Reading an antibody interface on PncC

A glutamine on a strand of the nicotinamide-nucleotide amidohydrolase PncC sat at the heart of this site, hydrogen bonded to three antibody side chains at once. Around it lay more strand surface, several helices and some loops. The binder was an antibody Fv, mutated by a script, with each design compared against the best so far, the baseline. Every structure and binding outcome here came from computation, and none was measured.

The target sequence: MTLARDVVAAAIAKGLTITTAESCTGGMVSAAITDIAGSSAMFERGFVTYSNTAKVEMVSVSEATLDAHGAVSEEVAAQMATGAANAARADVAVSITGIAGPGGSEHKPEGRVCFGVAAGGSVQTKTVEFGPIGRAQVRQRSVEAALTLIAEAIDSL

The starting antibody: VH: EVKLEESGGGLVQPGGSMKLSCVASGFTFEDYWMNWVRQSPEKGLEWVAEIRNGNRKGGTHYAESVKGRFTISRDDSKSSVYLQMNNLRPEDTGIYYCTRNVVYNFSYWGQGTLVTVSA VL: DIVLTQSPASLAVSLGQRATISCRASESLETVLWNNLNWFQQKPGQPPKLLIYSADKLASGVPARFSGSGSGTDFSLNIHPMEEDDIAMYFCQQSKKRPQTFGGGTKLEIK

Co-folded model of the target and the binder:
């Protein structure tokens, strides 16, 4: 809540726009941003790319990358962030793809979340292992990480 | 597979002008920001200019040393980026690369084109 | 602007041994999830090629004998075992703040 308010204010001050490509968080990052009055000045759209088909169609993730690395990968997170930034014509895009649980997926453990950030023409990614802390906690921690990444991206620009 | 090919370098006198071109292939050019980076023995690698993807105001940025003299532009239909250099100085001498920033685990640089500014 | 200082300026290493190159930044390159420092290799007559991104991650197609480490302001590139193909200039580059900046380079040779 406080972090989202800071993100909105900082983006407006610099005249920057923000977008999202969310999988395991299901739109929760976009919801946190839009909870802030005035957020329409910096946030026009986000993408909820819950299925592999949605990742391909909405944010231009390649089928070859999904076949080679699976949806929960830094490769896919990078493409999700790149595609979202392009589709939304945004200055900053954050992508979130991970395994909230219960249980693992794609031979990967519960609580693994891959993040991507597209900003300033560069794309960086990170895998965070939250562990088996429960579906709600994995999703909540992912929202906090994503908002922090957006804040730092705004600061770098 | 990915290729960036610069052209247009050469010898020019101080105060002169020159336009560099870079043709890209092997990736969706219109989706990416492009840069010019130059290299000289005296200053090493020095970022010169960037242009973002898309048609947005404020989509270009310049190193302080070239601001007001150089203009970066792009033509997405030709997969090309350009650098118009005016009022050239001897310190602008170097190899000019067009580049794509680090996107995840890749970065791409052209072979470079030599610009020599000398009386 | 963020200044990157590389050391040493020149290094000679015997085949099979370890080469270590340092890069120091004038301010922290760290964010919450990564460090904004990249390493490039430049062989004579060629453009720079990405080796390491985010301080410690191997770029595509780079052999495992290359590794990066460090955080904040102090970073290292390691090459072990040293091979003949590794004779080149090496540059660090920061991407945390505009303008992006480069280190002065380190020339690596066979002893």
């Amino acid at each position: 809540m406080t972090l989202a308010r800071d993100v909105v204010a900082a983006a407006i001050a610099k005249g920057l726009t923000i977008t999202t490509a969310e999988s395991c968080t299901g739109g929760m990052v976009s919801a946190a941003i839009t909870d802030i009055a005035g957020s329409s000045a910096m946030f026009e759209r986000g993408f909820v790319t819950y299925s592999n088909t949605a990742k391909v169609e909405m944010v231009s993730v390649s089928e070859a990358t999904l076949d080679a690395h699976g949806a929960v990968s830094e490769e896919v997170a990078a493409q999700m962030a790149t595609g979202a930034a392009n589709a939304a014509r945004a200055d900053v895009a954050v992508s979130i793809t991970g395994i909230a649980g219960p249980g693992g997926s794609e031979h990967k453990p519960e609580g693994r979340v891959c993040f991507g950030v597209a900003a300033g023409g560069s794309v960086q990614t990170k895998t965070v292992e939250f562990g088996p802390i429960g579906r709600a906690q994995v999703r909540q921690r992912s929202v906090e990480a994503a908002l922090t990444l957006i804040a730092e991206a705004i600061d770098s620009l | 597979e990915v290729k960036l090919e610069e052209s247009g370098g050469g010898l020019v006198q101080p105060g002169g002008s020159m336009k560099l071109s870079c043709v890209a292939s092997g990736f969706t050019f219109e989706d990416y920001w492009m840069n010019w980076v130059r290299q000289s023995p005296e200053k090493g690698l020095e970022w010169v200019a960037e242009i973002r993807n898309g048609n947005r105001k404020g989509g270009t940025h310049y190193a302080e040393s070239v601001k007001g003299r150089f203009t970066i532009s792009r033509d997405d239909s030709k997969s090309s980026v350009y650098l118009q250099m005016n009022n050239l100085r001897p310190e602008d001498t170097g190899i000019y690369y067009c580049t794509r920033n680090v996107v995840y685990n890749f970065s791409y640089w052209g072979q470079g084109t030599l610009v020599t500014v000398s009386a | 602007d963020i200044v990157l200082t590389q050391s040493p300026a020149s290094l000679a290493v015997s085949l099979g041994q370890r080469a270590t190159i340092s890069c120091r930044a004038s301010e922290s390159l760290e964010t919450v999830l990564w460090n904004n420092l990249n390493w490039f290799q430049q062989k004579p007559g060629q453009p720079p090629k990405l080796l390491i991104y985010s301080a410690d991650k191997l770029a595509s197609g780079v052999p495992a004998r290359f590794s990066g480490s460090g955080s904040g302001t102090d970073f290292s590139l390691n090459i072990h075992p040293m091979e003949e193909d590794d004779i080149a200039m090496y540059f660090c580059q920061q991407s945390k703040k505009r303008p992006q900046t480069f280190g002065g380079g380190t020339k690596l040779e066979i002893k």

Numbering runs sequentially along each chain rather than following an antibody scheme, and residues with no chain label belong to the target. The glutamine was Gln124, and its partners were light-chain Trp34, Asn36 and Ser54. Heavy-chain CDR-H3 paired its backbone with neighboring Val123, while CDR-H1 and CDR-H2 reached Asn86 and Asp91.

Heavy-chain V103F was flagged for a large predicted loss of affinity. The original valine, in CDR-H3, had rested against Val123. With phenylalanine there, no reliable pose emerged, so there were no new contacts to read. The ring may have been too bulky for a spot where the two backbones ran close together.

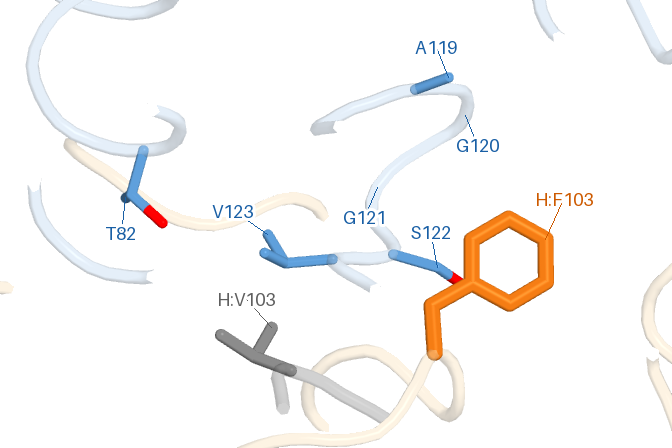
Heavy-chain V103F laid onto the earlier pose near Thr82 and Ala119 to Val123, with the old side chain gray, the new one orange and target residues blue. Each close-up shows one of several predicted models, with close polar atoms joined by dashes; only those that persist from model to model count as bonds in the text.

With heavy-chain N101I/Y104F in place, the binder was predicted to fall far short of the baseline. Heavy-chain Asn101 had hydrogen bonded to the Gly120 backbone. Heavy-chain Tyr104 had lain against Glu74, Glu75, Ala78 and Thr125, with a hydrogen bond to Glu75. Both mutations removed a polar group, and the pose was again uncertain, but the blame could not be divided.

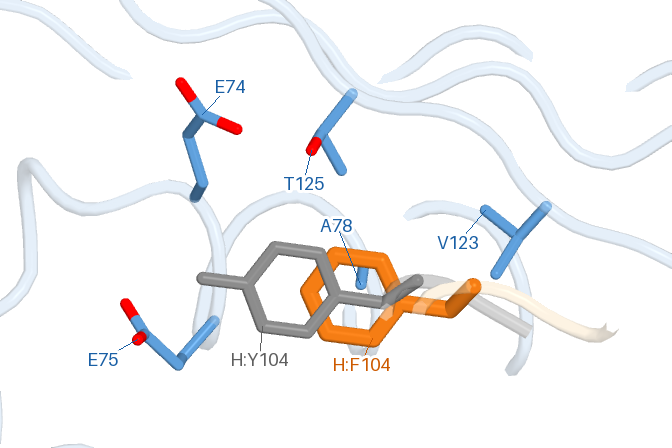
Heavy-chain Y104F with Glu74, Glu75, Ala78, Val123 and Thr125.

The heavy-chain G54Y design gave a predicted gain in affinity. Glycine at this CDR-H2 position had made no consistent contact, whereas tyrosine settled against Asn86 and Arg89. Aromatic rings pair well with flat amide and guanidinium groups, and the added surface probably explained the gain. This design became the baseline.

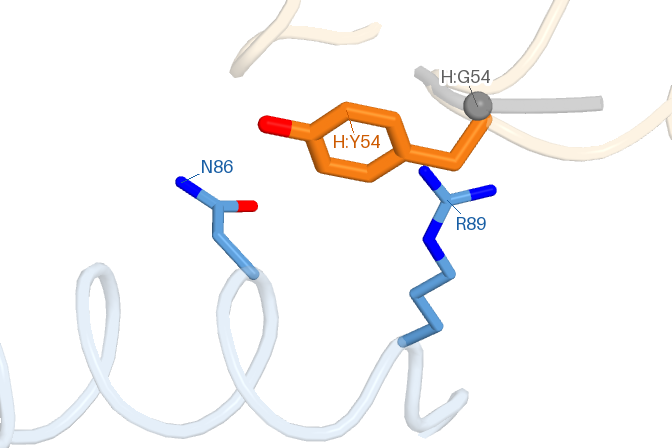
Heavy-chain G54Y with Asn86 and Arg89.

Modelled binding by the design combining heavy-chain Y32F with light-chain V32F/S95G surpassed that of the baseline. In CDR-L1, the new phenylalanine kept contact with Thr148 and Leu149 and the backbone hydrogen bond to Glu152, while trading packing on Glu152 for Ala145. Heavy-chain Phe32 still touched Thr82, and light-chain position 95 had no stable contact in either form. Light-chain Thr31 loosened from Glu152, and light-chain Ser54 lost its bond to Gln124. Better coverage of a largely nonpolar helix face was a plausible explanation, though no mutation was isolated. All three were carried forward.

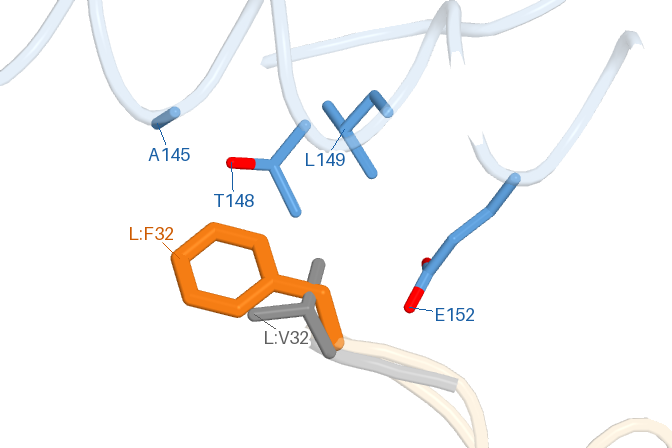
Light-chain V32F with Ala145, Thr148, Leu149 and Glu152.

For binding to the target, light-chain R98K was predicted to be harmful. The CDR-L3 arginine had only grazed Ser156 and Leu157. Lysine packed against Leu157, but the antibody shifted, pulling heavy-chain Asp31 off Asn86 and heavy-chain Phe32 off Thr82. The arginine's sparse contacts did not explain why it mattered.

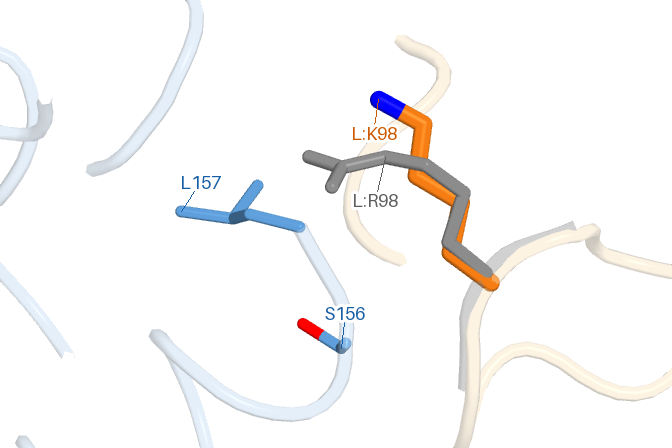
Light-chain R98K with Ser156 and Leu157, the old binder laid onto the new pose.

Heavy-chain Y54F/V103L drew a flag for a steep drop in predicted affinity. Phenylalanine kept the tyrosine's contact with Arg89, but leucine left Val123 for Ala119 and Leu157. The pose moved, and CDR-H1 again lost contacts with Asn86 and Thr82. Given the earlier V103F result, the larger side chain at heavy-chain 103 was the likelier cause, although the pair was not separated.

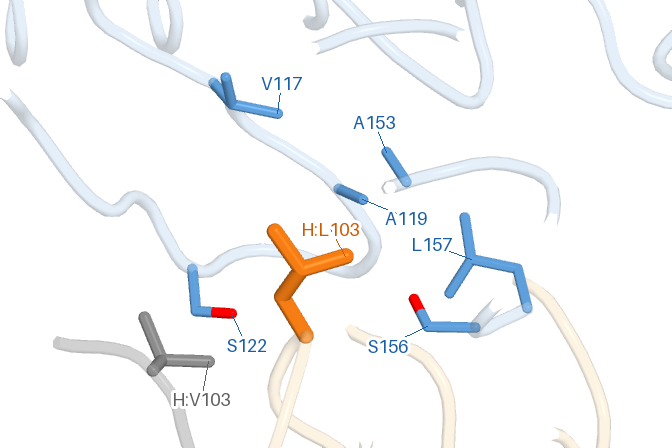
Heavy-chain V103L with Val117, Ala119, Ser122, Ala153, Ser156 and Leu157, the old binder laid onto the new pose.

Carrying heavy-chain D31N, the binder badly underperformed the baseline in the model. Aspartate had packed against Asn86 and hydrogen bonded to it through its backbone. Asparagine merely brushed Asn86, Gly120 and Gly121, and heavy-chain Arg52 lost a bond to the Ala90 backbone. The two side chains are nearly the same shape, so the carboxylate may have helped position the loop, though no salt bridge to the target accounted for it.

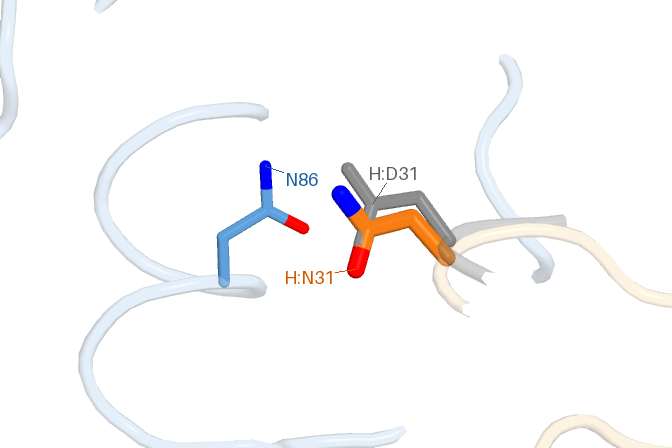
Heavy-chain D31N with Asn86, the old binder laid onto the new pose.

Heavy-chain R56K/V102L with light-chain R98Y produced a large predicted loss. Lysine kept the arginine's salt bridge to Asp91 and added bonds to Thr17 and the Arg89 backbone. The leucine, however, lost the backbone pairing that valine had made with Val123, and the tyrosine hardly reached Ser156. The pose shifted, and a richer set of contacts at one position did not rescue the combination.

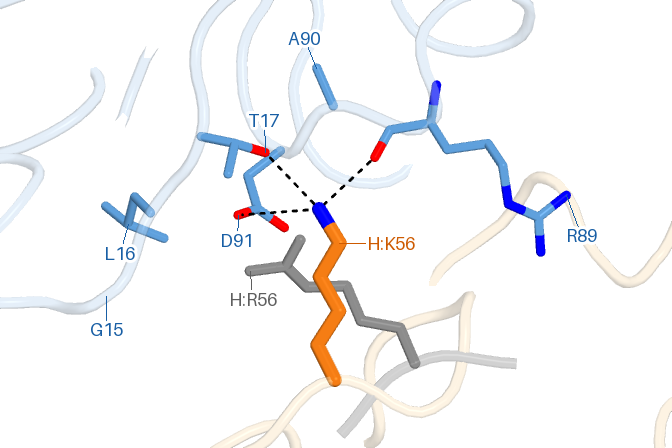
Heavy-chain R56K with Gly15, Leu16, Thr17, Arg89, Ala90 and Asp91.

Predicted binding by the heavy-chain F106D design trailed that of the baseline. The phenylalanine had no regular contact with the target, and aspartate only skimmed Ser122. Even so, the antibody moved and gave up CDR-H1 contacts with Asn86 and Thr82. An aromatic residue at the base of CDR-H3 often supports the loop from within, a job that a small charged group would probably do poorly.

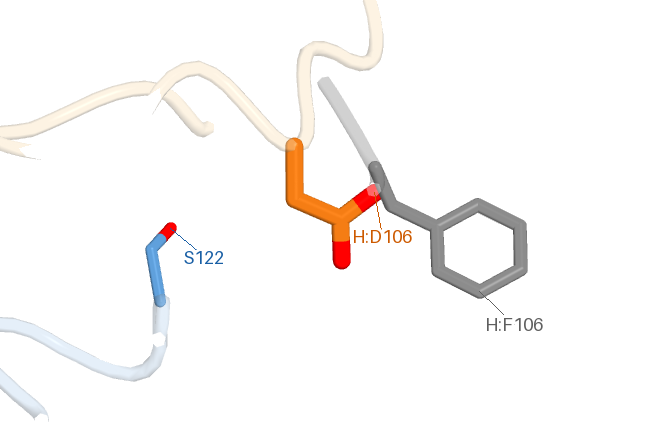
Heavy-chain F106D with Ser122, the old binder laid onto the new pose.

Light-chain T31G/N36S was computed to be beneficial for binding. Serine preserved the asparagine's hydrogen bond to Gln124, and glycine, like threonine, stayed at the fringe of Glu152. These nearly unchanged contacts did not explain the gain, though smaller residues might have let CDR-L1 settle more comfortably. Both mutations joined the baseline.

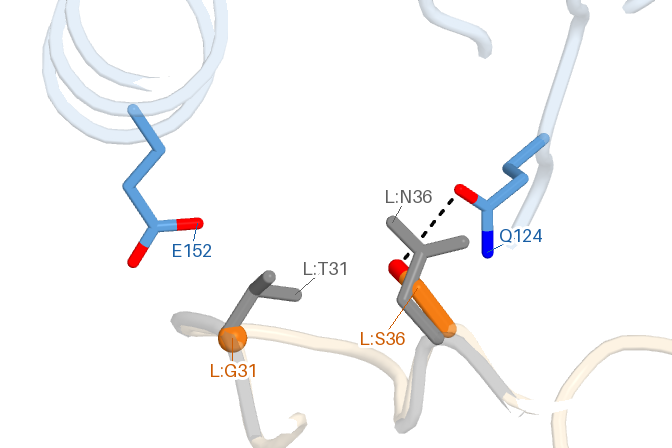
Light-chain T31G/N36S with Gln124 and Glu152.

Heavy-chain N101Y/V102I was flagged for a major loss of predicted affinity. In the baseline, the asparagine hydrogen bonded to both Ser122 and the Gly120 backbone. Tyrosine lost the Gly120 bond and reached Leu157, while isoleucine's backbone bonded to Ser122 where valine's had paired with Val123. In the shifted pose, heavy-chain Arg52 also lost its salt bridge to Asp91. CDR-H3 seemed to have slipped out of register with the strand.

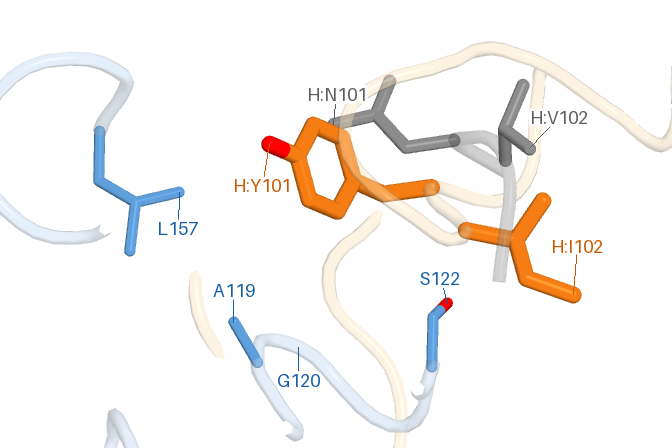
Heavy-chain N101Y/V102I with Ala119, Gly120, Ser122 and Leu157, the old binder laid onto the new pose.

With heavy-chain V103G, the binder was expected to perform far below the baseline. Glycine made no lasting contact where valine had packed on Val123, and the displaced antibody lost bonds to Asn86 and Asp91. Shrinking this residue was therefore no better than enlarging it. Valine probably supplied both a close fit and a branched side chain that favors an extended backbone.

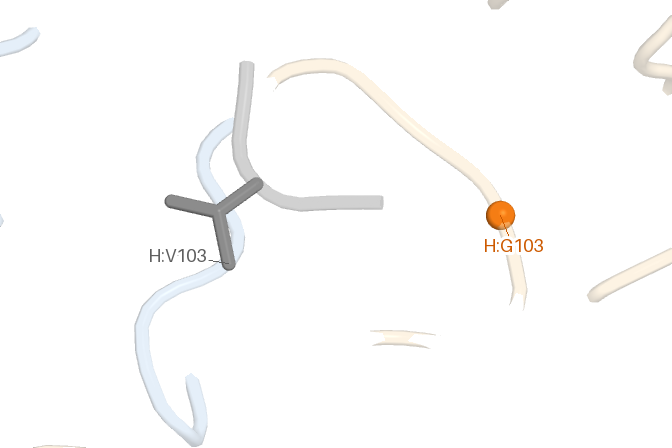
Heavy-chain V103G, the old binder laid onto the new pose, with no target residue near enough to draw.

The heavy-chain Y104P design showed a sharp fall in predicted affinity. Proline touched only Gln124, giving up the tyrosine's broad packing, its bond to Glu75 and its backbone pairing with Val123, and the pose shifted. Proline has no backbone NH to donate and no long side chain, so it likely undermined both the strand pairing and the reach to the adjacent helix.

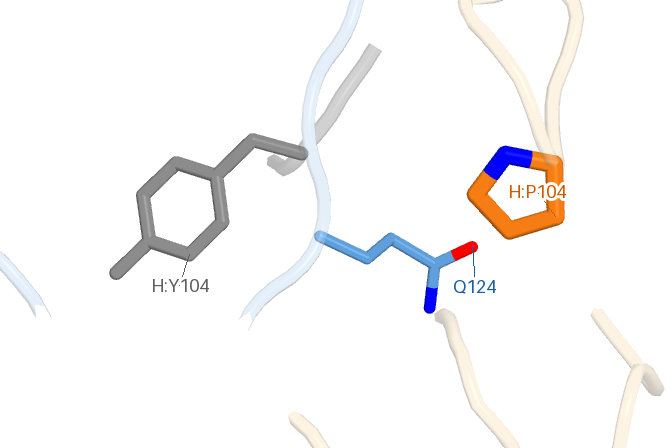
Heavy-chain Y104P with Gln124, the old binder laid onto the new pose.

Modelled binding by the design joining heavy-chain D31H to light-chain F32H/R98T lagged far behind the baseline. The heavy-chain histidine touched Asn86 without the aspartate's backbone bond. The light-chain histidine kept Thr148 and the bond to Glu152 but lost Ala145 and Leu149, as might be expected of a more polar ring. Threonine bonded to the Leu157 backbone, whereas arginine in this baseline had paired backbones with Ser156. The pose moved, and any of the three could have contributed.

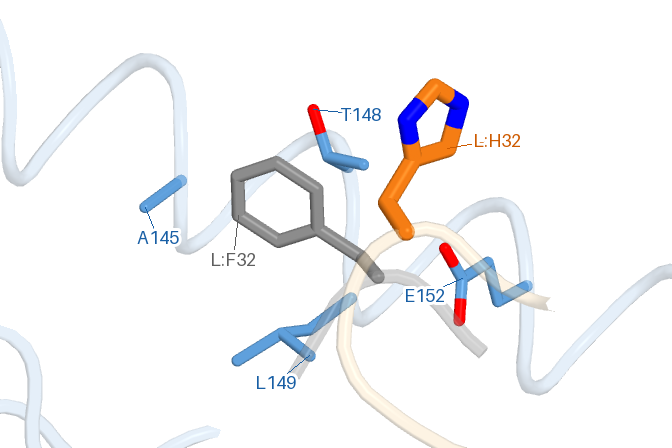
Light-chain F32H with Ala145, Thr148, Leu149 and Glu152.

For predicted binding, heavy-chain R56N/N101L/V103T was very harmful. The arginine had formed a salt bridge with Asp91 and hydrogen bonds to Thr17 and the backbones of Gly15 and Arg89. Its shorter, neutral replacement held none of these. Leucine likewise lost the asparagine's contacts, and threonine scarcely met Gly121 and Val123. With three attachments weakened together, none could be singled out.

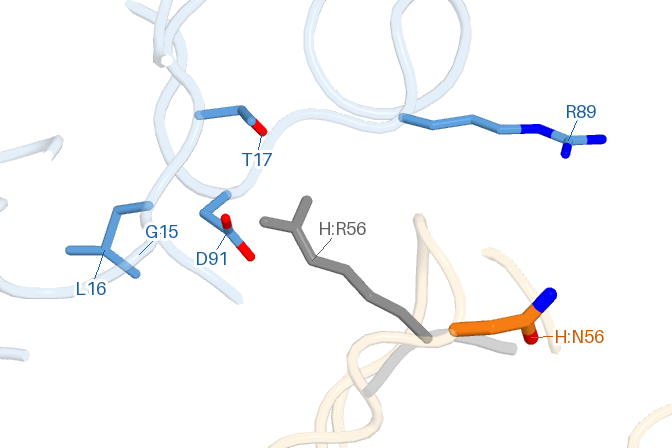
Heavy-chain R56N with Gly15, Leu16, Thr17, Arg89 and Asp91.

Heavy-chain N101D/V103F raised a flag for a large predicted affinity loss. Aspartate kept a bond to Ser122 but lost the one to Gly120, consistent with a carboxylate being unable to donate to a backbone carbonyl. Phenylalanine left Val123 for Val117, Ala119, Ala153 and Leu157. That nonpolar packing came in a shifted pose lacking bonds to Asn86 and Asp91, and V103F had already fared poorly alone.

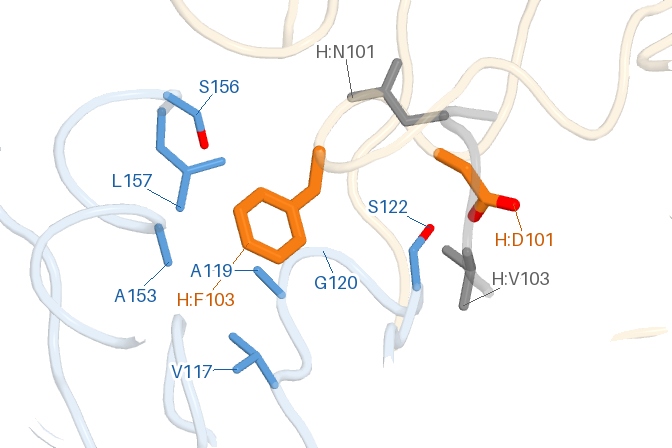
Heavy-chain N101D/V103F with Val117, Ala119, Gly120, Ser122, Ala153, Ser156 and Leu157, the old binder laid onto the new pose.

The best design overall carried heavy-chain Y32F/G54Y and light-chain T31G/V32F/N36S/S95G. It was predicted to bind far better than the starting antibody, with a confidently modelled interface.

Its sequence: VH: EVKLEESGGGLVQPGGSMKLSCVASGFTFEDFWMNWVRQSPEKGLEWVAEIRNYNRKGGTHYAESVKGRFTISRDDSKSSVYLQMNNLRPEDTGIYYCTRNVVYNFSYWGQGTLVTVSA VL: DIVLTQSPASLAVSLGQRATISCRASESLEGFLWNSLNWFQQKPGQPPKLLIYSADKLASGVPARFSGSGSGTDFSLNIHPMEEDDIAMYFCQQGKKRPQTFGGGTKLEIK

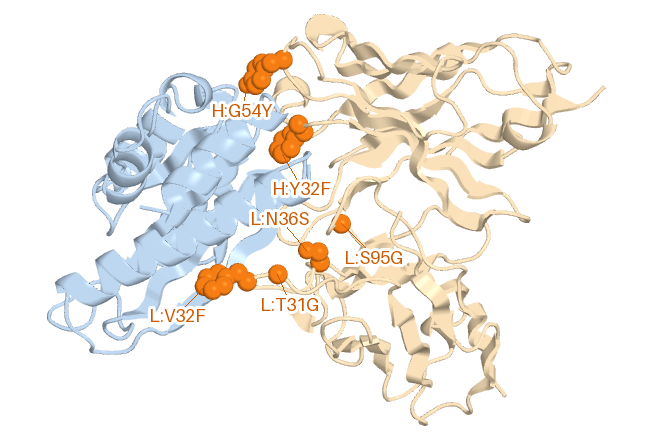
The final complex, with the target pale blue, the binder pale orange and side chains that differ from the start as orange spheres.

The predictions favored leaving heavy-chain CDR-H3 intact along the target strand. That meant a small amide at 101 for Gly120 and Ser122, valines at 102 and 103 against Val123, tyrosine at 104 reaching Glu75, and phenylalanine at 106 behind them. The evidence was clearest at 103 and 104, since 101 and 102 were only changed in combination. Elsewhere in the heavy chain, they favored aspartate at 31 and tyrosine at 54 near Asn86, and arginines at 52 and 56 facing Asp91.

In the light chain, the favored design covered the surface around Leu149 with nonpolar Phe32, Leu33 and Trp34. It offered Gln124 hydrogen bonds from Trp34, Ser36 and Ser54, paired Lys57 with Glu74, and kept Arg98. The models argued against resizing heavy-chain Val103, putting proline into the strand pairing, or assuming that a conservative swap or a non-contacting position was safe. New contacts were favored when the existing pose held, and never made up for displacing it.